The target is a HicB-like antitoxin of toxin-antitoxin system domain-containing protein from Faecalibaculum.

Target sequence: MTYQYPAAVFETEDGWTAVFPDLDGLTVSAATMEGLMEACREDMQAFLFAQKAQGAPLPQASGDITAQDVIRRYSLPYASGNMEEITVEA

Starting nanobody, numbered sequentially along the chain: EVKLVESGGGLVQPGGSLRLSCAASGFTFRYYILGWYRQTPGKQRDLVADIFSDGETRYGDSVKGRFTISRDNTKNTVYLQMNSLKPEDTAVYYCAASLTIERPDGYWGQGTQVTVSS

Here is the predicted structure of the unmutated complex.
Amino acid sequence: MTYQYPAAVFETEDGWTAVFPDLDGLTVSAATMEGLMEACREDMQAFLFAQKAQGAPLPQASGDITAQDVIRRYSLPYASGNMEEITVEA
Amino acid sequence: EVKLVESGGGLVQPGGSLRLSCAASGFTFRYYILGWYRQTPGKQRDLVADIFSDGETRYGDSVKGRFTISRDNTKNTVYLQMNSLKPEDTAVYYCAASLTIERPDGYWGQGTQVTVSS
Repeated sequence: MTYQYPAAVFETEDGWTAVFPDLDGLTVSAATMEGLMEACREDMQAFLFAQKAQGAPLPQASGDITAQDVIRRYSLPYASGNMEEITVEA
Repeated sequence: EVKLVESGGGLVQPGGSLRLSCAASGFTFRYYILGWYRQTPGKQRDLVADIFSDGETRYGDSVKGRFTISRDNTKNTVYLQMNSLKPEDTAVYYCAASLTIERPDGYWGQGTQVTVSS
């Protein structure tokens, strides 16, 4: 089963941070973009596994959400970012 | 077992300063969002400040410019420096930790009382 969720990705002084608006604002940070993508997949899988184990419905993925929408929703300290679609097999 | 233990609360005069500390154990501290919330009787807990694993911060509007959150990942400790304190800052202050900004399954400390009074 393939799952896909958008994440807002922000460049930081020492690396990268991603925030998933559909996963309760799950945050992931890493020193490189490659490391960030790997960590996003791992942490997203863990979140979804925990939802399934609790019998909770999986969140619906947002369409047409921008990084500015995510910044505004959570009052994040980042000036700008890019949306990335994160895909995992489960 | 996860523990968050706040300290540093007390009674202080208006215009004074306090520094709160929260010692954490039982999870990988450097990956978590750490935060401070406050609550007065009969009201919901309000965000005071968050500090993300990347070191970036956000503040509630009423404390911006007066309070500073910081973290020391080698000591697994988060701090709140509170300057220019006002009577409306009187509350119980809670340390919190979560991987998610919305904190549905976050960890919370027991709280420390801060009282700002003449």

Every structure and every effect on binding described here was computed, and none was measured in an experiment.

## Round 1: F52D and E56L

The CDR2 edits F52D and E56L were strongly disfavored by the calculation. In the starting binder, Phe52 rested against target Leu76, and Glu56 lay against target Pro77 and Tyr78. The variant could not be placed reliably, so its contacts were unknown. Putting a carboxylate beside a leucine was a plausible cost, but the effects of the two edits could not be separated.

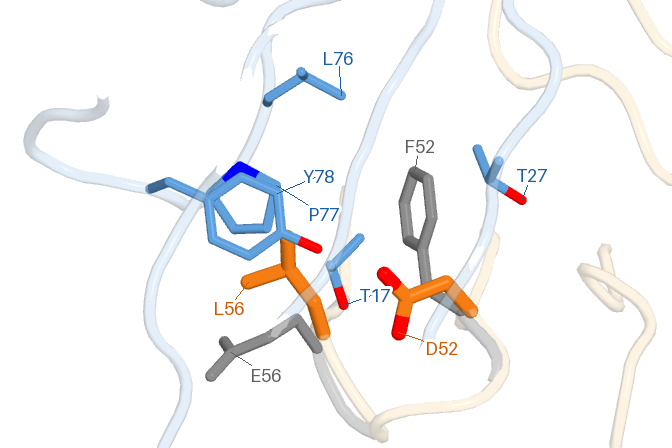
F52D and E56L overlaid on the earlier pose near target Leu76, Pro77 and Tyr78, with old side chains in gray, new ones in orange and target residues in blue. Throughout, dashed lines are the polar contacts of just the one model drawn; the text counts only contacts that most of the models share.

## Round 2: L99N

L99N, in CDR3, was predicted to diminish binding sharply. Binder Leu99 had formed a backbone-to-backbone hydrogen bond with Thr27 on a target strand, whereas the variant had no dependable binding position. Asparagine offers the same backbone groups, so the nonpolar side chain probably helped to seat this part of the loop.

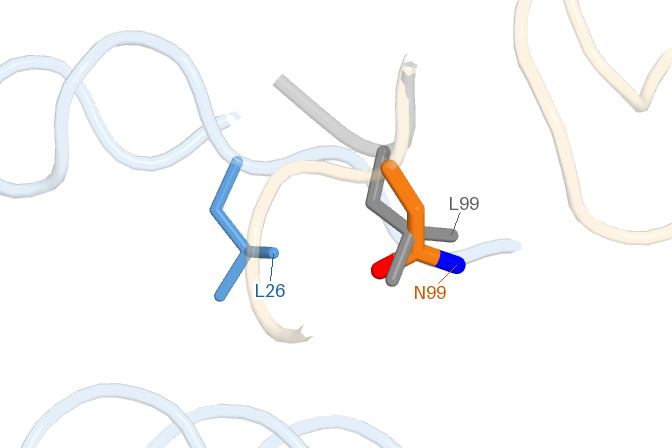
L99N superimposed on the earlier pose beside target Leu26.

## Round 3: T100I and E102Y

With T100I and E102Y in CDR3, the modelled interaction became much weaker. Binder Thr100 had touched target Asp24 and Leu26, while binder Glu102 had hydrogen-bonded to target Tyr74 and, backbone to backbone, to Asp24. No trustworthy complex emerged for the variant. Extra bulk may have crowded the loop, though neither edit was tested alone.

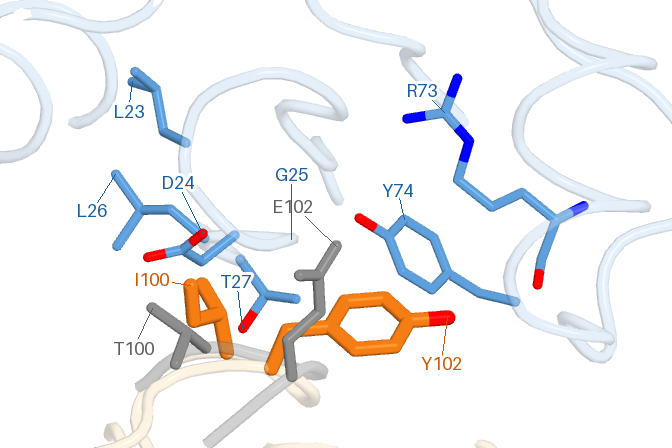
T100I and E102Y laid onto the earlier pose near target Asp24, Leu26 and Tyr74.

## Round 4: F52W and D105L

The calculation heavily disfavored F52W in CDR2 combined with D105L in CDR3. The larger Trp52 reached target Tyr74 as well as Leu76, and Leu105 met Phe47 on a target helix, where the aspartate had only grazed target Gln54. Other contacts appeared too, including a salt bridge from binder Arg103 to target Asp24.

However, binder Asp54 lost its contact with target Thr12 and its hydrogen bond to Thr17, and binder Glu56 left target Tyr78. The tryptophan may have displaced CDR2 at a cost greater than these gains, although D105L could also have contributed.

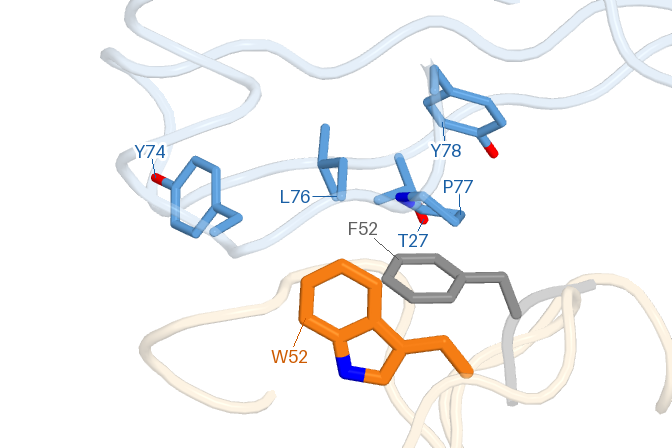
F52W with target Tyr74, Leu76, Pro77 and Tyr78.

## Round 5: T28D and I101L

T28D in CDR1 and I101L in CDR3 left predicted binding about the same, and neither was kept. Binder position 28 made no lasting target contact with either side chain. Leu101 preserved the isoleucine's backbone hydrogen bonds to target Asp24 and Gly25 and its packing against Gly25 and Tyr74, while trading Val19 for Thr27. The site appeared to accept either aliphatic shape.

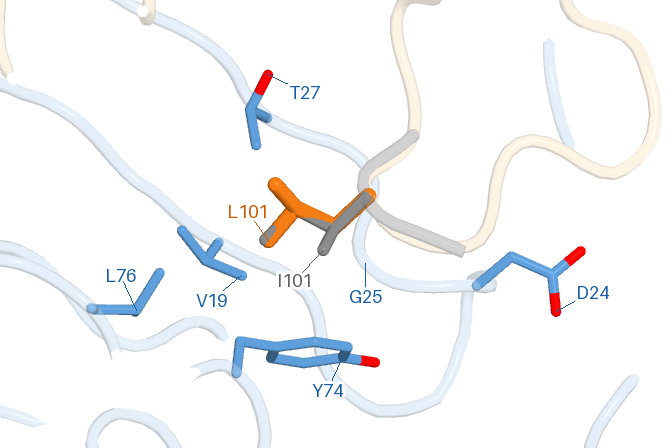
I101L among target Val19, Gly25, Thr27 and Tyr74.

## Round 6: F52L and E56G

The modelled interaction weakened with F52L and E56G. Leu52 only brushed the target loop from Leu76 to Tyr78, and Gly56, lacking a side chain, scarcely reached target Pro77. At target Asp24, binder Arg103 gained a salt bridge while binder Pro104 lost contact. Thinner packing between CDR2 and the target loop was the likely cost.

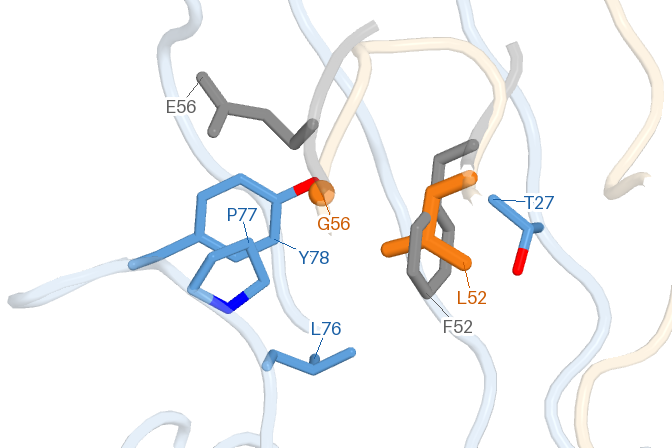
F52L and E56G facing target Leu76, Pro77 and Tyr78.

## Round 7: D54N

The single CDR2 edit D54N was predicted to diminish binding greatly. Like the aspartate, Asn54 hydrogen-bonded to target Thr17 and Tyr78, but it no longer lay against Thr12, and binder Pro104 came away from target Asp24. These modest changes did not readily explain so large an effect. One possibility was that a charged carboxylate accepted hydrogen bonds from the two hydroxyl-bearing residues better than a neutral amide did.

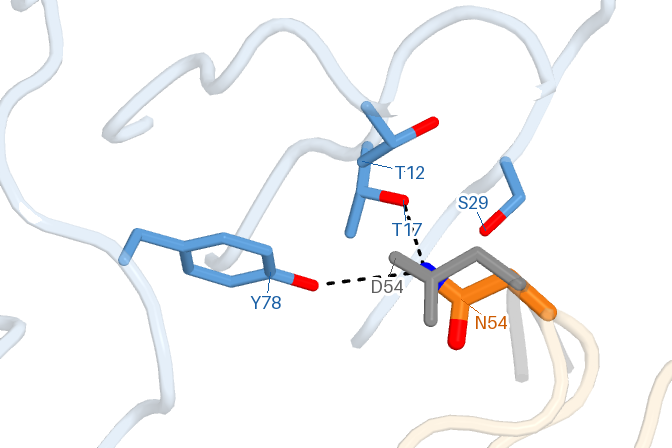
D54N beside target Thr12, Thr17, Ser29 and Tyr78.

## Round 8: Y32R and I101L

Pairing Y32R in CDR1 with I101L was strongly disfavored. Leu101 retained the isoleucine's contacts and added target Thr27, while binder position 32 had no stable target contact before or after. Target Asp24 again gained binder Arg103 as a partner and lost Pro104.

Since I101L had been tolerated in round 5, suspicion fell on Y32R. The contacts offered no clear cause, but the tyrosine may have supported the binder's own loops.

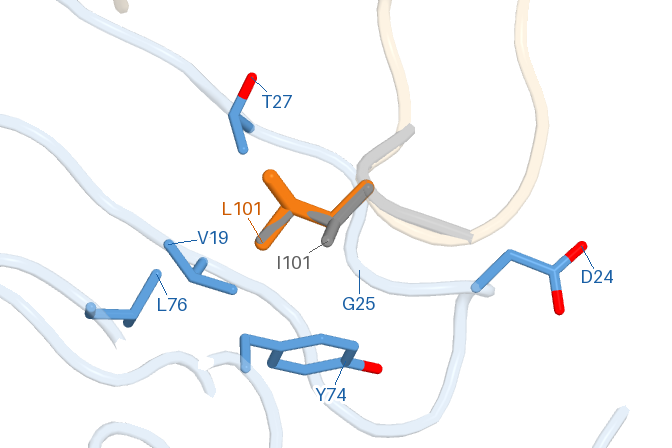
I101L near target Val19, Asp24, Gly25, Thr27 and Tyr74.

## Round 9: T57W and E102K

Predicted binding diminished with T57W in CDR2 and E102K in CDR3. Trp57, like the threonine, only skimmed target Pro77. Lys102 kept the backbone bond to target Asp24 and the packing against Asp24 and Tyr74, but lost the hydrogen bond to Tyr74. It also removed a negative charge from beside Asp24, yet any benefit from that was outweighed. The cost could have come from either edit.

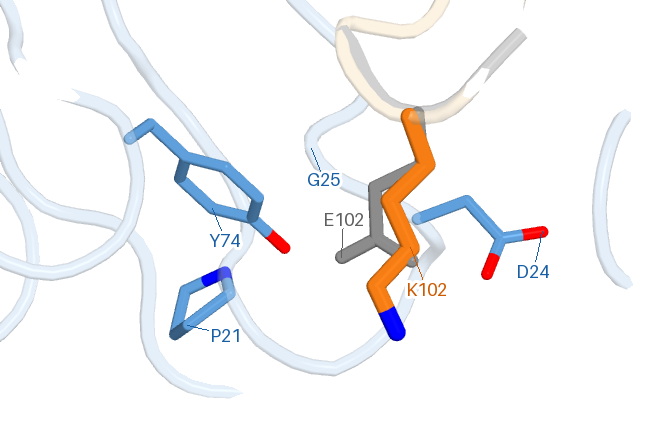
E102K next to target Asp24, Gly25 and Tyr74.

## Round 10: F52L

On its own, F52L was disfavored by the calculation, leaving the starting design as the current lead. The phenylalanine's packing against target Leu76 gave way to glancing contacts with Leu76 and Tyr78, and a new contact between binder Thr100 and target Phe47 did not compensate. Leucine seemed too small to replace the ring, which could also account for the result of round 6.

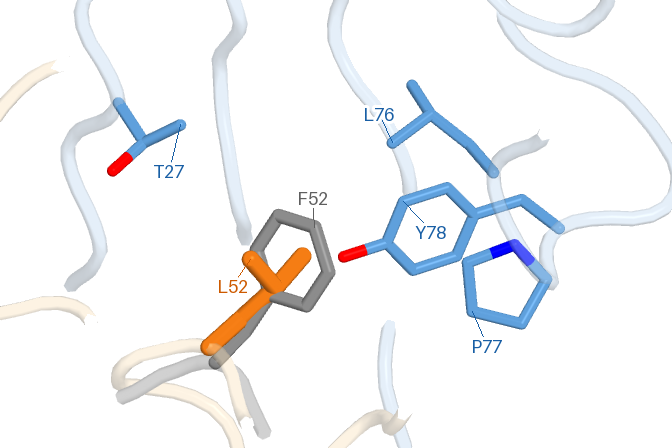
F52L opposite target Thr27, Leu76 and Tyr78.

## Round 11: T28S and P104T

T28S in CDR1 and P104T in CDR3 were predicted to boost binding, and the variant carrying both became the current lead. Ser28, like the threonine before it, had no persistent target contact. Where Pro104 had simply rested against target Asp24, Thr104 both touched it and hydrogen-bonded to it. Proline cannot donate a hydrogen bond, so threonine is a more natural partner for an aspartate. That made P104T the likelier source of the gain, though it was never tested alone.

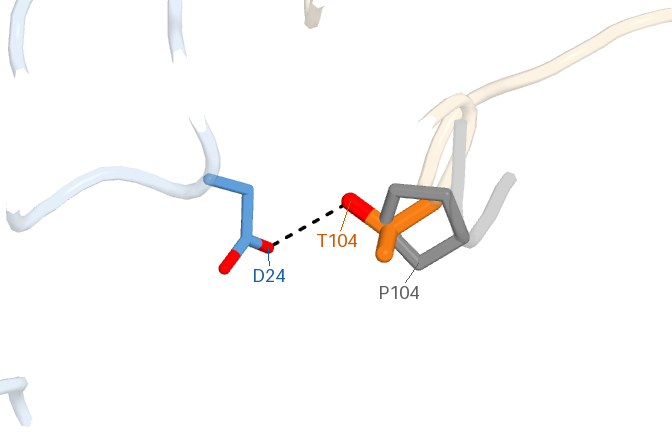
P104T alongside target Asp24.

## Round 12: D54E and L99I

Relative to the new lead, D54E with L99I made the modelled interaction weaker. Glu54 touched target Thr12 and Ser29, but lost the hydrogen bonds to Thr17 and Tyr78 and brought its charge close to target Asp14. Ile99 kept the backbone pairing with target Thr27, added a further hydrogen bond to it and contacted Leu26. The contacts therefore pointed to the longer acid overshooting its partners, without ruling out a cost from L99I.

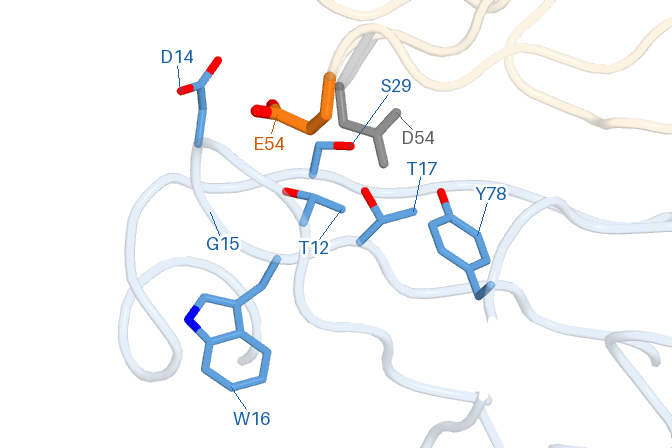
D54E among target Thr12, Asp14, Thr17, Ser29 and Tyr78.

## Round 13: E56N

The calculation favored E56N, which joined T28S and P104T in the current lead. Asn56 lay against target Pro77 and Tyr78 just as the glutamate had, so the contacts did not explain the gain. A shorter, neutral side chain may have been easier to shield from water against these rings, or may have eased repulsion with the binder's own Asp54.

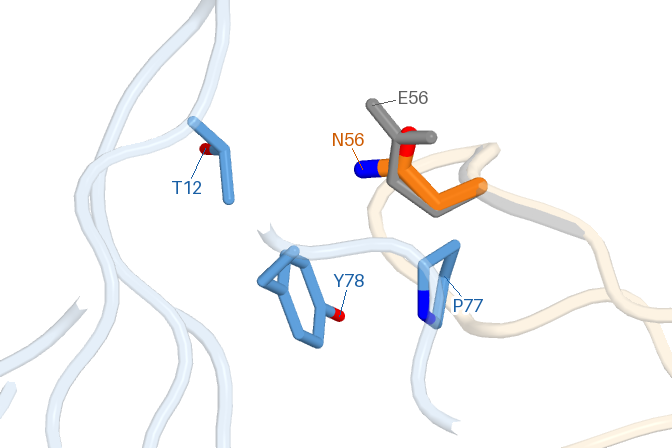
E56N near target Thr12, Pro77 and Tyr78.

## Round 14: R30S and E102D

R30S in CDR1 and E102D in CDR3 made little difference to predicted binding and were not carried forward. Binder position 30 had no regular target partner in either form. Asp102 kept its backbone bond and packing with target Asp24, still with like charges close together, but no longer reached target Tyr74. This suggested that the glutamate's contacts with Tyr74 were dispensable.

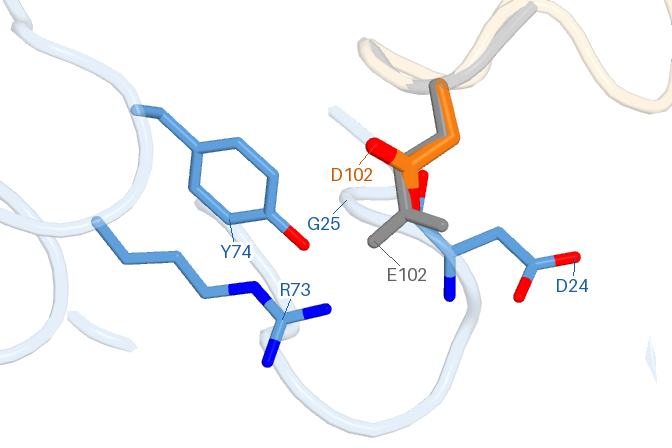
E102D with target Asp24, Arg73 and Tyr74.

## Round 15: E102L

The modelled interaction was essentially unchanged by E102L, so the current lead kept its glutamate. Leu102 held the backbone bond to target Asp24 and packed against Asp24 and Tyr74, shedding both the charge repulsion and the Tyr74 hydrogen bond. Those changes may have cancelled, or both may have been minor, as round 14 suggested for the hydrogen bond.

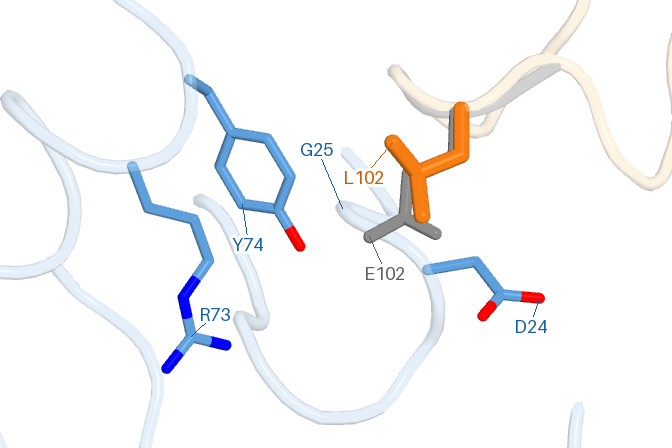
E102L beside target Asp24, Gly25 and Tyr74.

## Round 16: R58N and I101F

R58N in CDR2 together with I101F in CDR3 was predicted to diminish binding severely. Binder Arg58 had hydrogen-bonded to the backbone of target Tyr74, and binder Ile101 had nestled among target Val19, Gly25 and Tyr74. The variant's placement was too uncertain to assign contacts. Asparagine may have been too short, phenylalanine too bulky, or both.

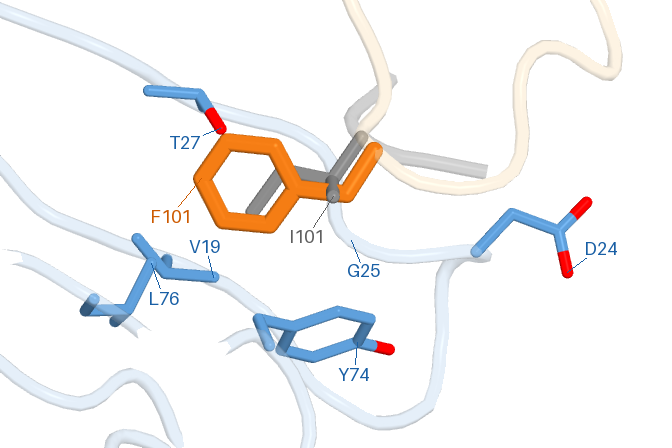
I101F near target Val19, Gly25, Thr27 and Tyr74.

## The final design and what the predictions favor

The best design came from round 13 and carried T28S, E56N and P104T. The calculation strongly favored it over the starting nanobody, and its interface was predicted with confidence.

Final sequence: EVKLVESGGGLVQPGGSLRLSCAASGFSFRYYILGWYRQTPGKQRDLVADIFSDGNTRYGDSVKGRFTISRDNTKNTVYLQMNSLKPEDTAVYYCAASLTIERTDGYWGQGTQVTVSS

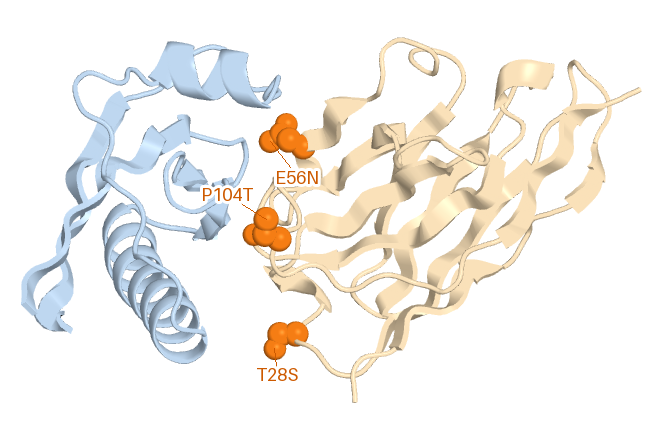
The whole final complex, with the target in pale blue, the binder in pale orange and the side chains changed by T28S, E56N and P104T as orange spheres.

The predictions favor a CDR3 whose backbone pairs with target Asp24, Gly25 and Thr27 through binder positions 99, 101 and 102. They support leucine at 99 and a medium aliphatic side chain, isoleucine or leucine, at 101. Position 102 appears to tolerate glutamate, aspartate or leucine, and removing its charge brought no predicted gain. A small hydrogen-bond donor at 104 looks the more promising way to engage target Asp24.

In CDR2, they favor phenylalanine at 52 against target Leu76, aspartate at 54 bonded to target Thr17 and Tyr78, and neutral asparagine at 56 against target Pro77 and Tyr78. Binder Ile33 and Ser53, which met target Thr27 and Ser29, were never varied.

The clearest edits to avoid are L99N, D54N and F52L, each disfavored alone. Paired edits also argue, less directly, against charge or extra bulk at 52, a longer acid at 54, an aromatic ring at 101, and replacing binder Tyr32 or Arg58. New contacts elsewhere did not rescue predicted binding in any variant that lost the packing at 52 or the hydrogen bonds at 54.